# Minibinder mutations against pyridoxamine 5'-phosphate oxidase

The binder covers a surface of pyridoxamine 5'-phosphate oxidase from Actinomycetes made up of one face of the C-terminal helix, neighboring loops and short helices, and a little β-strand.

Target: MDEPQDRLPAELVRALGDDALGPPDQPAFLLVTTDEDGGPRISMLSVGELLVHDERTLRVALWPGTRTAGNLGRGGTALLAAVSPGSVTYVWTRPARLIVPEDAGLECFELTATVARADAHAGMPVTSGITFRAEDQEQAVASWRRQRDLLADARRE

Starting 84-residue minibinder: GRRRRRRRALSAAYESILVYNFRNLPGAGGDMTPKNRRKNLARMLAALRSAEEPSPATLKAIEQLEEELRAEGVDVPDEAIRRM

All structures and binding changes here are computed for each variant, not measured. Each design mutates the parent, meaning the best binder so far, and is compared with it.

## L10R + Y20I + D31W + R43H

Against the parent, L10R + Y20I + D31W + R43H is predicted to leave a poorer binder. In the parent, binder Asp31 forms a salt bridge with target Arg41 and hydrogen-bonds to Arg67 and Thr68, while binder Tyr20 lies against target Ala140, Ser143 and Trp144. Tryptophan lacks the charge and isoleucine the ring, but no reliable placement emerges to show which matters.

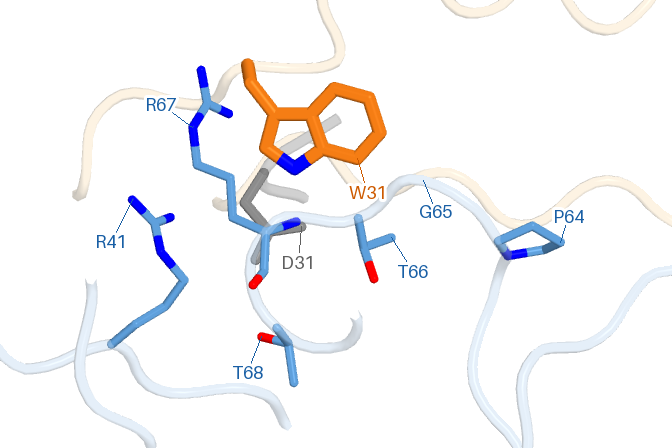
D31W near target Arg41 and Thr68, with the old side chain gray, the new one orange and target residues blue. Each close-up shows one of several predicted models, with close polar atoms joined by dashes; only those that persist from model to model count as bonds in the text.

## I17Q + D31H + N40A + R43K

Here I17Q + D31H + N40A + R43K is examined, and predicted binding is diminished. Binder Ile17, which rests on target Leu106, Arg146 and Gln147, turns polar. The binder also loses Asp31's carboxylate and the Asn40 amide that bonds to the backbone of target Pro64. Any of these could contribute, and the variant's position is uncertain.

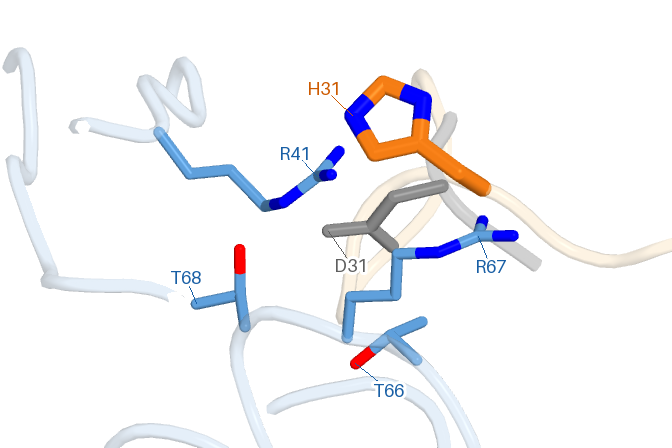
D31H with target Arg41, Thr66, Arg67 and Thr68.

## V19H + G29H + M32S + T33D

For the V19H + G29H + M32S + T33D variant, the modelled interface binds worse. Binder Met32 covers target Trp63 and Thr66 in the parent, whereas the other mutated positions only graze the target. Serine is probably too short and polar to replace it, though there is no dependable structure to confirm this.

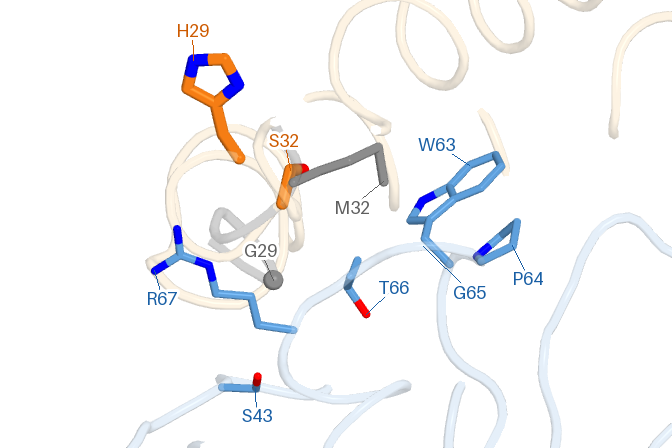
M32S and G29H with target Ser43, Trp63 and Thr66.

## Y14A + S16A + A57E + Q64L

Carrying Y14A + S16A + A57E + Q64L, the binder is expected to bind much like the parent, which is retained. Binder Tyr14 spans target Pro101, Asp103, Ala104 and Leu150, while alanine reaches only Asp103. Binder Ala16 still touches target Arg146 but loses serine's hydrogen bond. Positions 57 and 64 make no lasting contact. Neither the ring nor that bond appears essential.

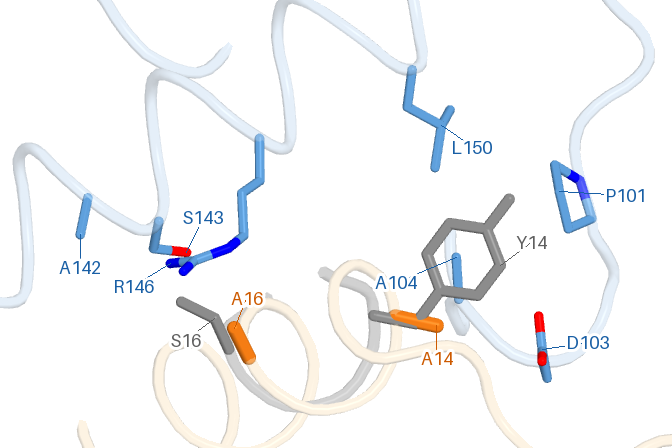
Y14A and S16A with target Pro101, Asp103, Arg146 and Leu150.

## L10N + A13V + Y20H + N21Y

With L10N + A13V + Y20H + N21Y, the binder is predicted to hold the target less firmly. The binder gains bulk where Ala13 meets target Arg146 and where Asn21 meets target Trp63, and Tyr20 gives way to a smaller ring. Crowding or lost packing could be responsible, but the model finds no convincing arrangement.

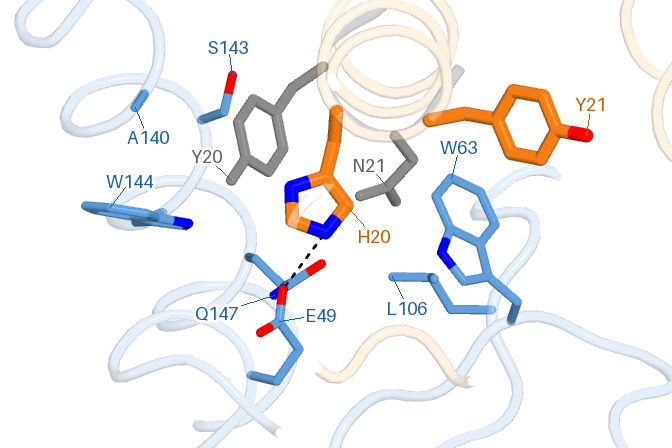
Y20H and N21Y with target Trp63, Ser143 and Trp144.

## A12E + A13G + L18F + A57R

A12E + A13G + L18F + A57R is predicted to make a poorer binder, with no trustworthy pose. Of these binder residues, only Ala13 has substantial contact in the parent, with target Arg146. Glycine removes its methyl group and may loosen the binder's first helix.

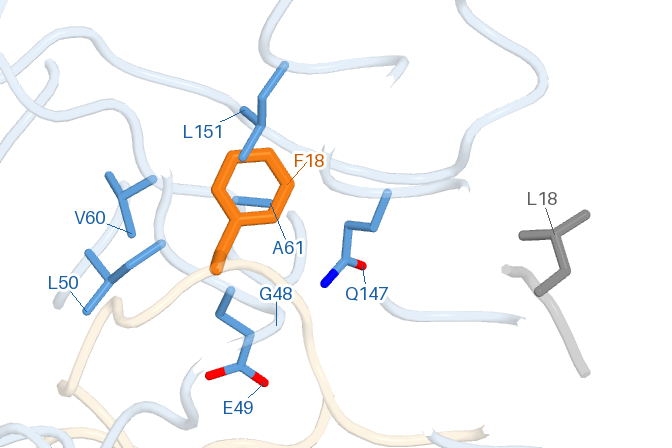
L18F with target Glu49, Leu50, Gln147 and Leu151.

## Y20F

Y20F diminishes predicted binding. In the parent, binder Tyr20 both packs against and hydrogen-bonds to target Trp144. Phenylalanine removes only the hydroxyl, yet the complex can no longer be modelled with confidence. The hydroxyl seems to matter, although that particular bond may not: it also disappears in the Y14A-containing design, at no evident cost.

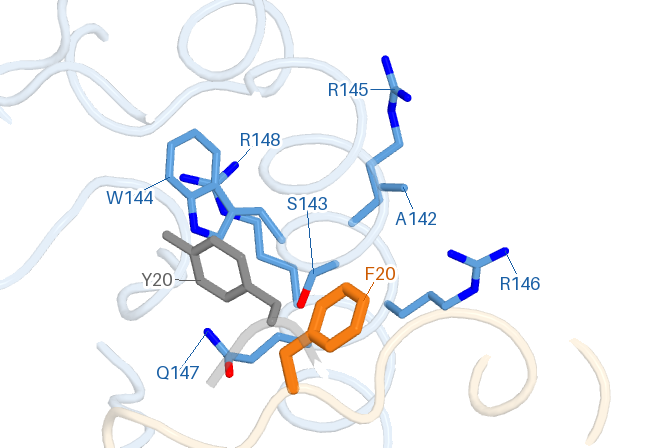
Y20F with target Ser143, Trp144 and Gln147.

## Y20L + D31Q + N36L + N40I

For Y20L + D31Q + N36L + N40I, the computed interface binds worse and has no settled geometry. Binder Asn36 and Asn40 hydrogen-bond to the backbone of target Gly65 and Pro64, respectively, which aliphatic side chains cannot do. The binder's Tyr20 ring and Asp31 charge go too, so the cause cannot be isolated.

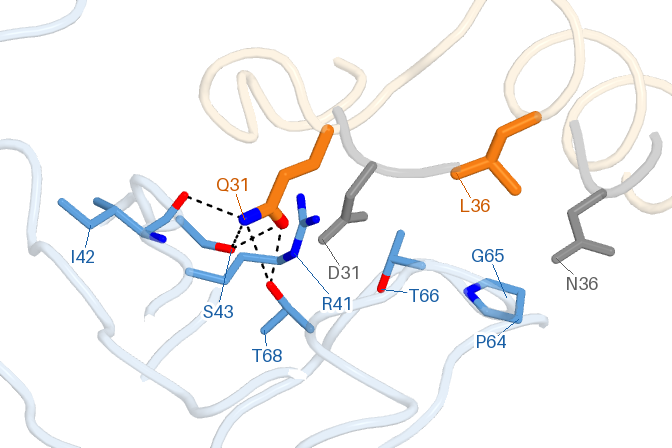
D31Q and N36L with target Arg41, Gly65 and Thr68.

## L10F + S16D + V19F + F22M

Carrying L10F + S16D + V19F + F22M, the binder is expected to bind worse than the parent. Aspartate at binder position 16 could in principle pair with target Arg146, but large rings arrive alongside it, near target Asp103 and Gln139. The placement is unreliable, and the old contacts do not explain the decline.

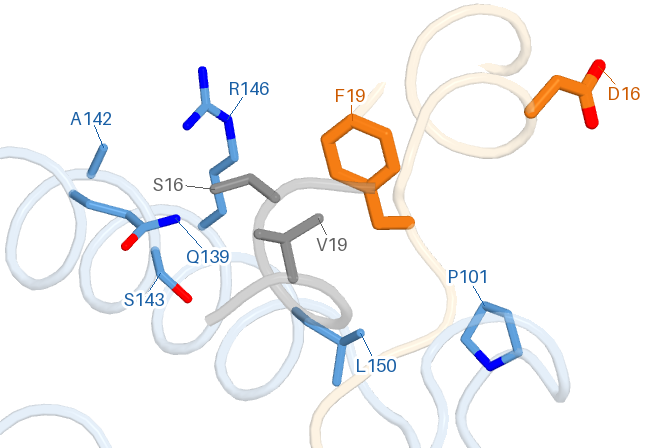
S16D and V19F with target Gln139, Ser143 and Arg146.

## Y14I

With Y14I, the binder is predicted to hold the target far more firmly, and this design becomes the parent. Binder Ile14 keeps tyrosine's contacts with target Pro101, Asp103 and Ala104 but gives up Leu150. Elsewhere, binder Asn21 gains a hydrogen bond to target Gln147, and binder Asp31 one to target Ser43. Binder Tyr20 picks up target Gln139 while losing its hydrogen bond to Trp144.

A compact, branched side chain may let the helix seat better than tyrosine does, while filling space that alanine leaves empty.

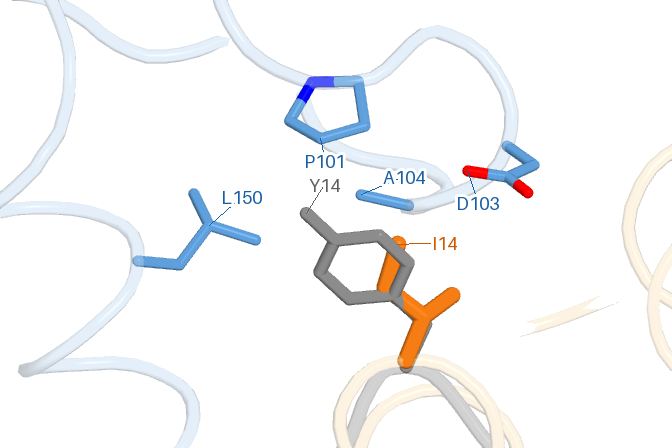
Y14I with target Pro101, Asp103, Ala104 and Leu150.

## A9V + S16T + D31E + T33F

Against the new parent, A9V + S16T + D31E + T33F is predicted to leave a much poorer binder. Binder Asp31 sits in a close polar network with target Arg41, Ser43, Arg67 and Thr68. Glutamate keeps the charge but may be too long for it. With other mutations present and no credible pose, this remains an inference.

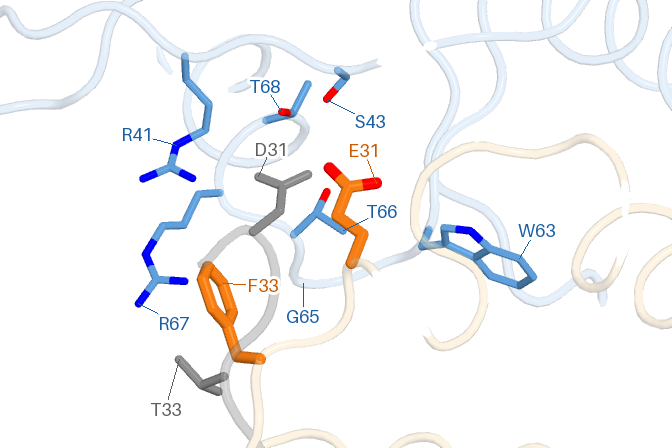
D31E and T33F with target Arg41, Ser43, Arg67 and Thr68.

## A13F + I17M + Y20F + N36A

Here A13F + I17M + Y20F + N36A is examined, and predicted binding is greatly diminished, with no firm placement. Binder Ala13 and Ile17 both lie against target Arg146 in the parent, where a ring or longer chain may fit badly. The set also repeats Y20F, already unfavorable alone.

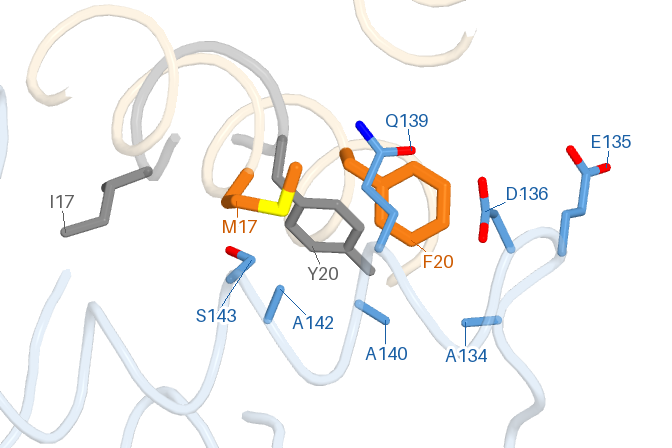
Y20F and I17M with target Gln139, Ala140 and Ser143.

## L25F + P26E + M44Q + A47E

For L25F + P26E + M44Q + A47E, the modelled interface binds far worse. Binder Leu25, Pro26 and Met44 gather around target Trp63 in the parent, and glutamate and glutamine probably make poorer partners for its indole ring. Binder Glu47 could also repel target Asp103. The structure is too uncertain to separate these effects.

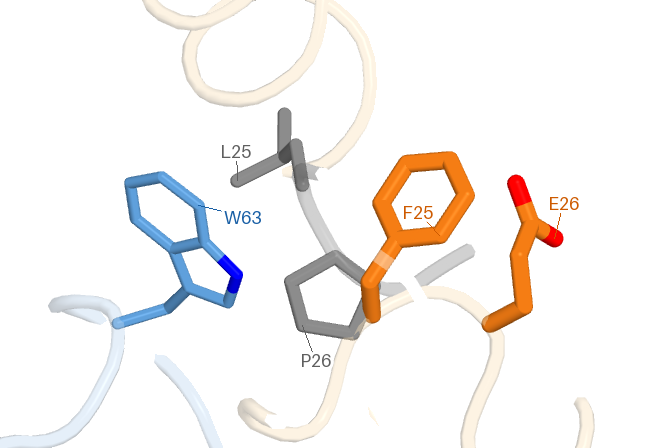
P26E and L25F with target Trp63.

## A47N

Carrying A47N, the binder is expected to bind far worse than the parent. Binder Ala47 only brushes target Asp103, yet the larger, polar asparagine leaves no well-defined complex. That marginal contact does not explain so large a change.

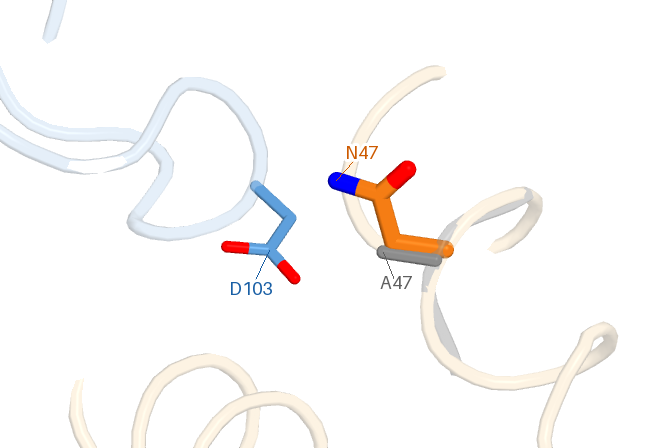
A47N with target Asp103.

## S16E + V19A + N36V + P77T

With S16E + V19A + N36V + P77T, the binder is predicted to hold the target more firmly, and all four mutations are carried forward. Where binder Ser16 rests on target Arg146, glutamate adds a salt bridge, contact with Ala142 and a backbone hydrogen bond with Ser143. Binder Ala19 makes a backbone hydrogen bond with target Gln139, which valine only grazed.

Binder Val36 lies against target Gly65 in place of asparagine's hydrogen bond, and Thr77 stays clear of the target. Binder Asp31 loses its bond to target Ser43 but packs against Thr68. Charge pairing and a closer approach of the helix are plausible benefits, though no mutation is isolated.

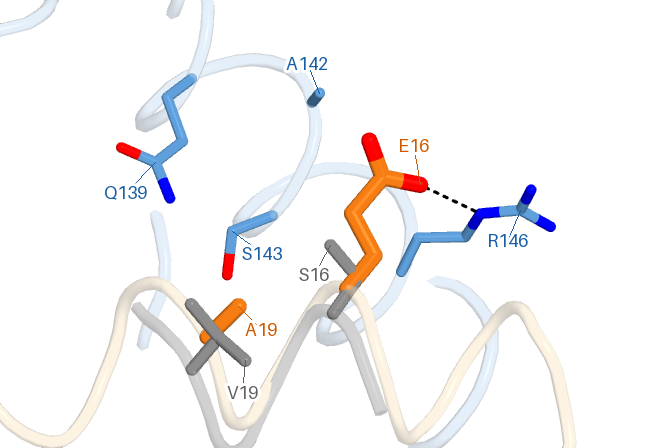
S16E and V19A with target Gln139, Ala142, Ser143 and Arg146.

## L18Y + Y20T + R23M + L25M

L18Y + Y20T + R23M + L25M is predicted to make a much poorer binder, whose position is unresolved. Threonine is unlikely to cover target Gln139, Ala140 and Ser143 as binder Tyr20 does, and methionine cannot reproduce binder Arg23's hydrogen bond to Gln139. Both may contribute.

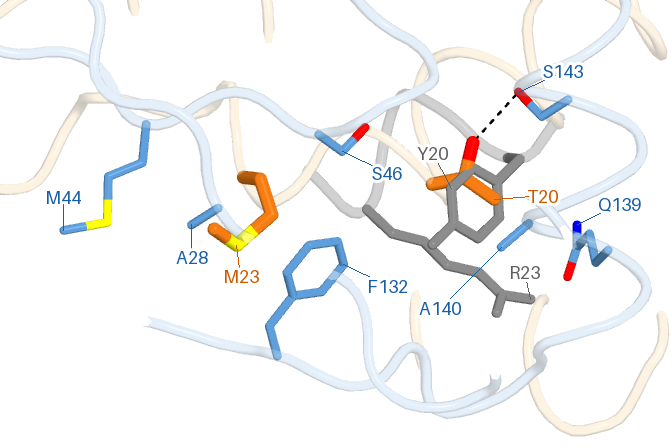
Y20T and R23M with target Gln139, Ala140 and Ser143.

## L10I + R23K + A47N + S50T

Predicted binding is enhanced by L10I + R23K + A47N + S50T, and this design becomes the parent. Binder Ile10 preserves contact with target Asp103, and binder Lys23 preserves the hydrogen bond to target Gln139. Binder Thr50 makes no lasting contact, and Ile14 loses target Pro101.

Binder Asn47 now packs against target Asp103 and hydrogen-bonds to its backbone. Since A47N alone is strongly unfavorable in an earlier parent, its effect seems to depend on the surrounding sequence, and it cannot be given the credit.

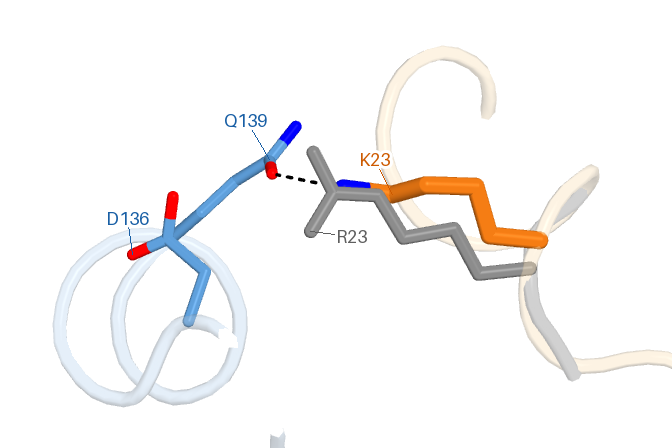
R23K with target Asp136 and Gln139.

## E16T + F22A + K39R + N47A

For E16T + F22A + K39R + N47A, the computed interface binds about the same, and the parent stays. Binder Thr16 lies against target Ala142, Ser143 and Arg146 without glutamate's salt bridge. Binder Ala47 gives up the bond to target Asp103, while Ala22 and Arg39 have no lasting contact. The binder's bonds from Ala19 to target Gln139 and from Asn21 to target Gln147 also vanish, as Ile14 regains target Pro101. These polar contacts appear dispensable here, unless other changes compensate.

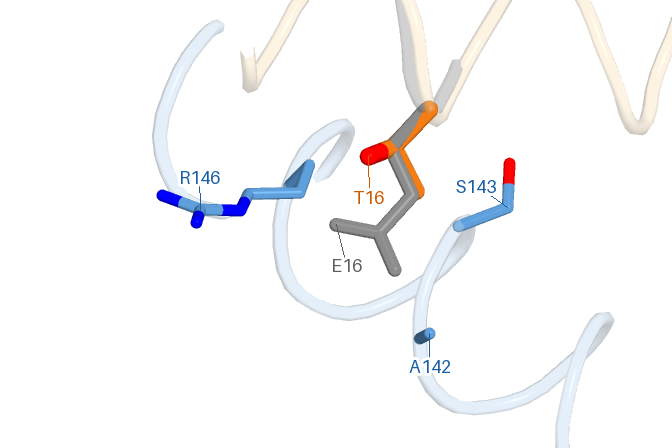
E16T with target Ala142, Ser143 and Arg146.

## The resulting binder

The best design carries L10I + Y14I + S16E + V19A + R23K + N36V + A47N + S50T + P77T. It is predicted to bind far better than the start, through a confidently modelled interface.

Final sequence: GRRRRRRRAISAAIEEILAYNFKNLPGAGGDMTPKVRRKNLARMLANLRTAEEPSPATLKAIEQLEEELRAEGVDVTDEAIRRM

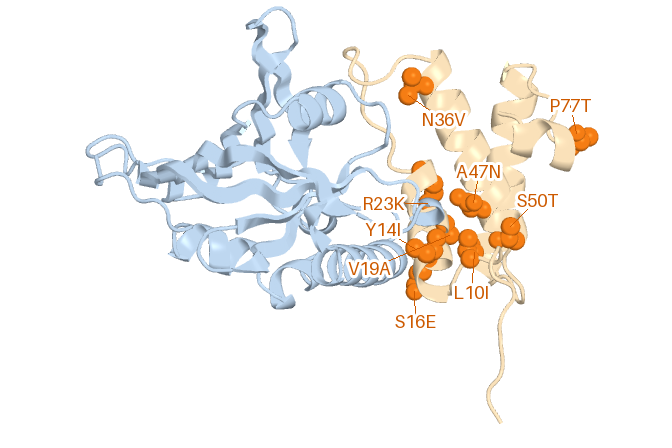
The final complex, with the target pale blue, the binder pale orange and side chains that differ from the start as orange spheres.

## What the target wants from a binder

The predictions favor a compact, branched hydrophobe at binder position 14, against target Asp103 and Ala104, and tyrosine at 20, against the target's C-terminal helix. These preferences rest on single mutations.

More tentatively, they favor keeping binder Ala13 and Ile17 against target Arg146, and Asp31 for target Arg41, Arg67 and Thr68. Binder Leu25, Pro26, Met32 and Met44 supply nonpolar cover for target Trp63, and binder Asn40 bonds to the backbone of target Pro64. Binder position 16 accepts glutamate or threonine, 23 accepts lysine or arginine, and 36 tolerates valine.

The predictions argue against replacing binder Tyr20, even with phenylalanine. Designs that alter binder Asp31, enlarge Ala13 or put polar residues in place of the cover on target Trp63 also fare poorly, though always with other mutations present. Asparagine at binder position 47 needs checking in each new sequence.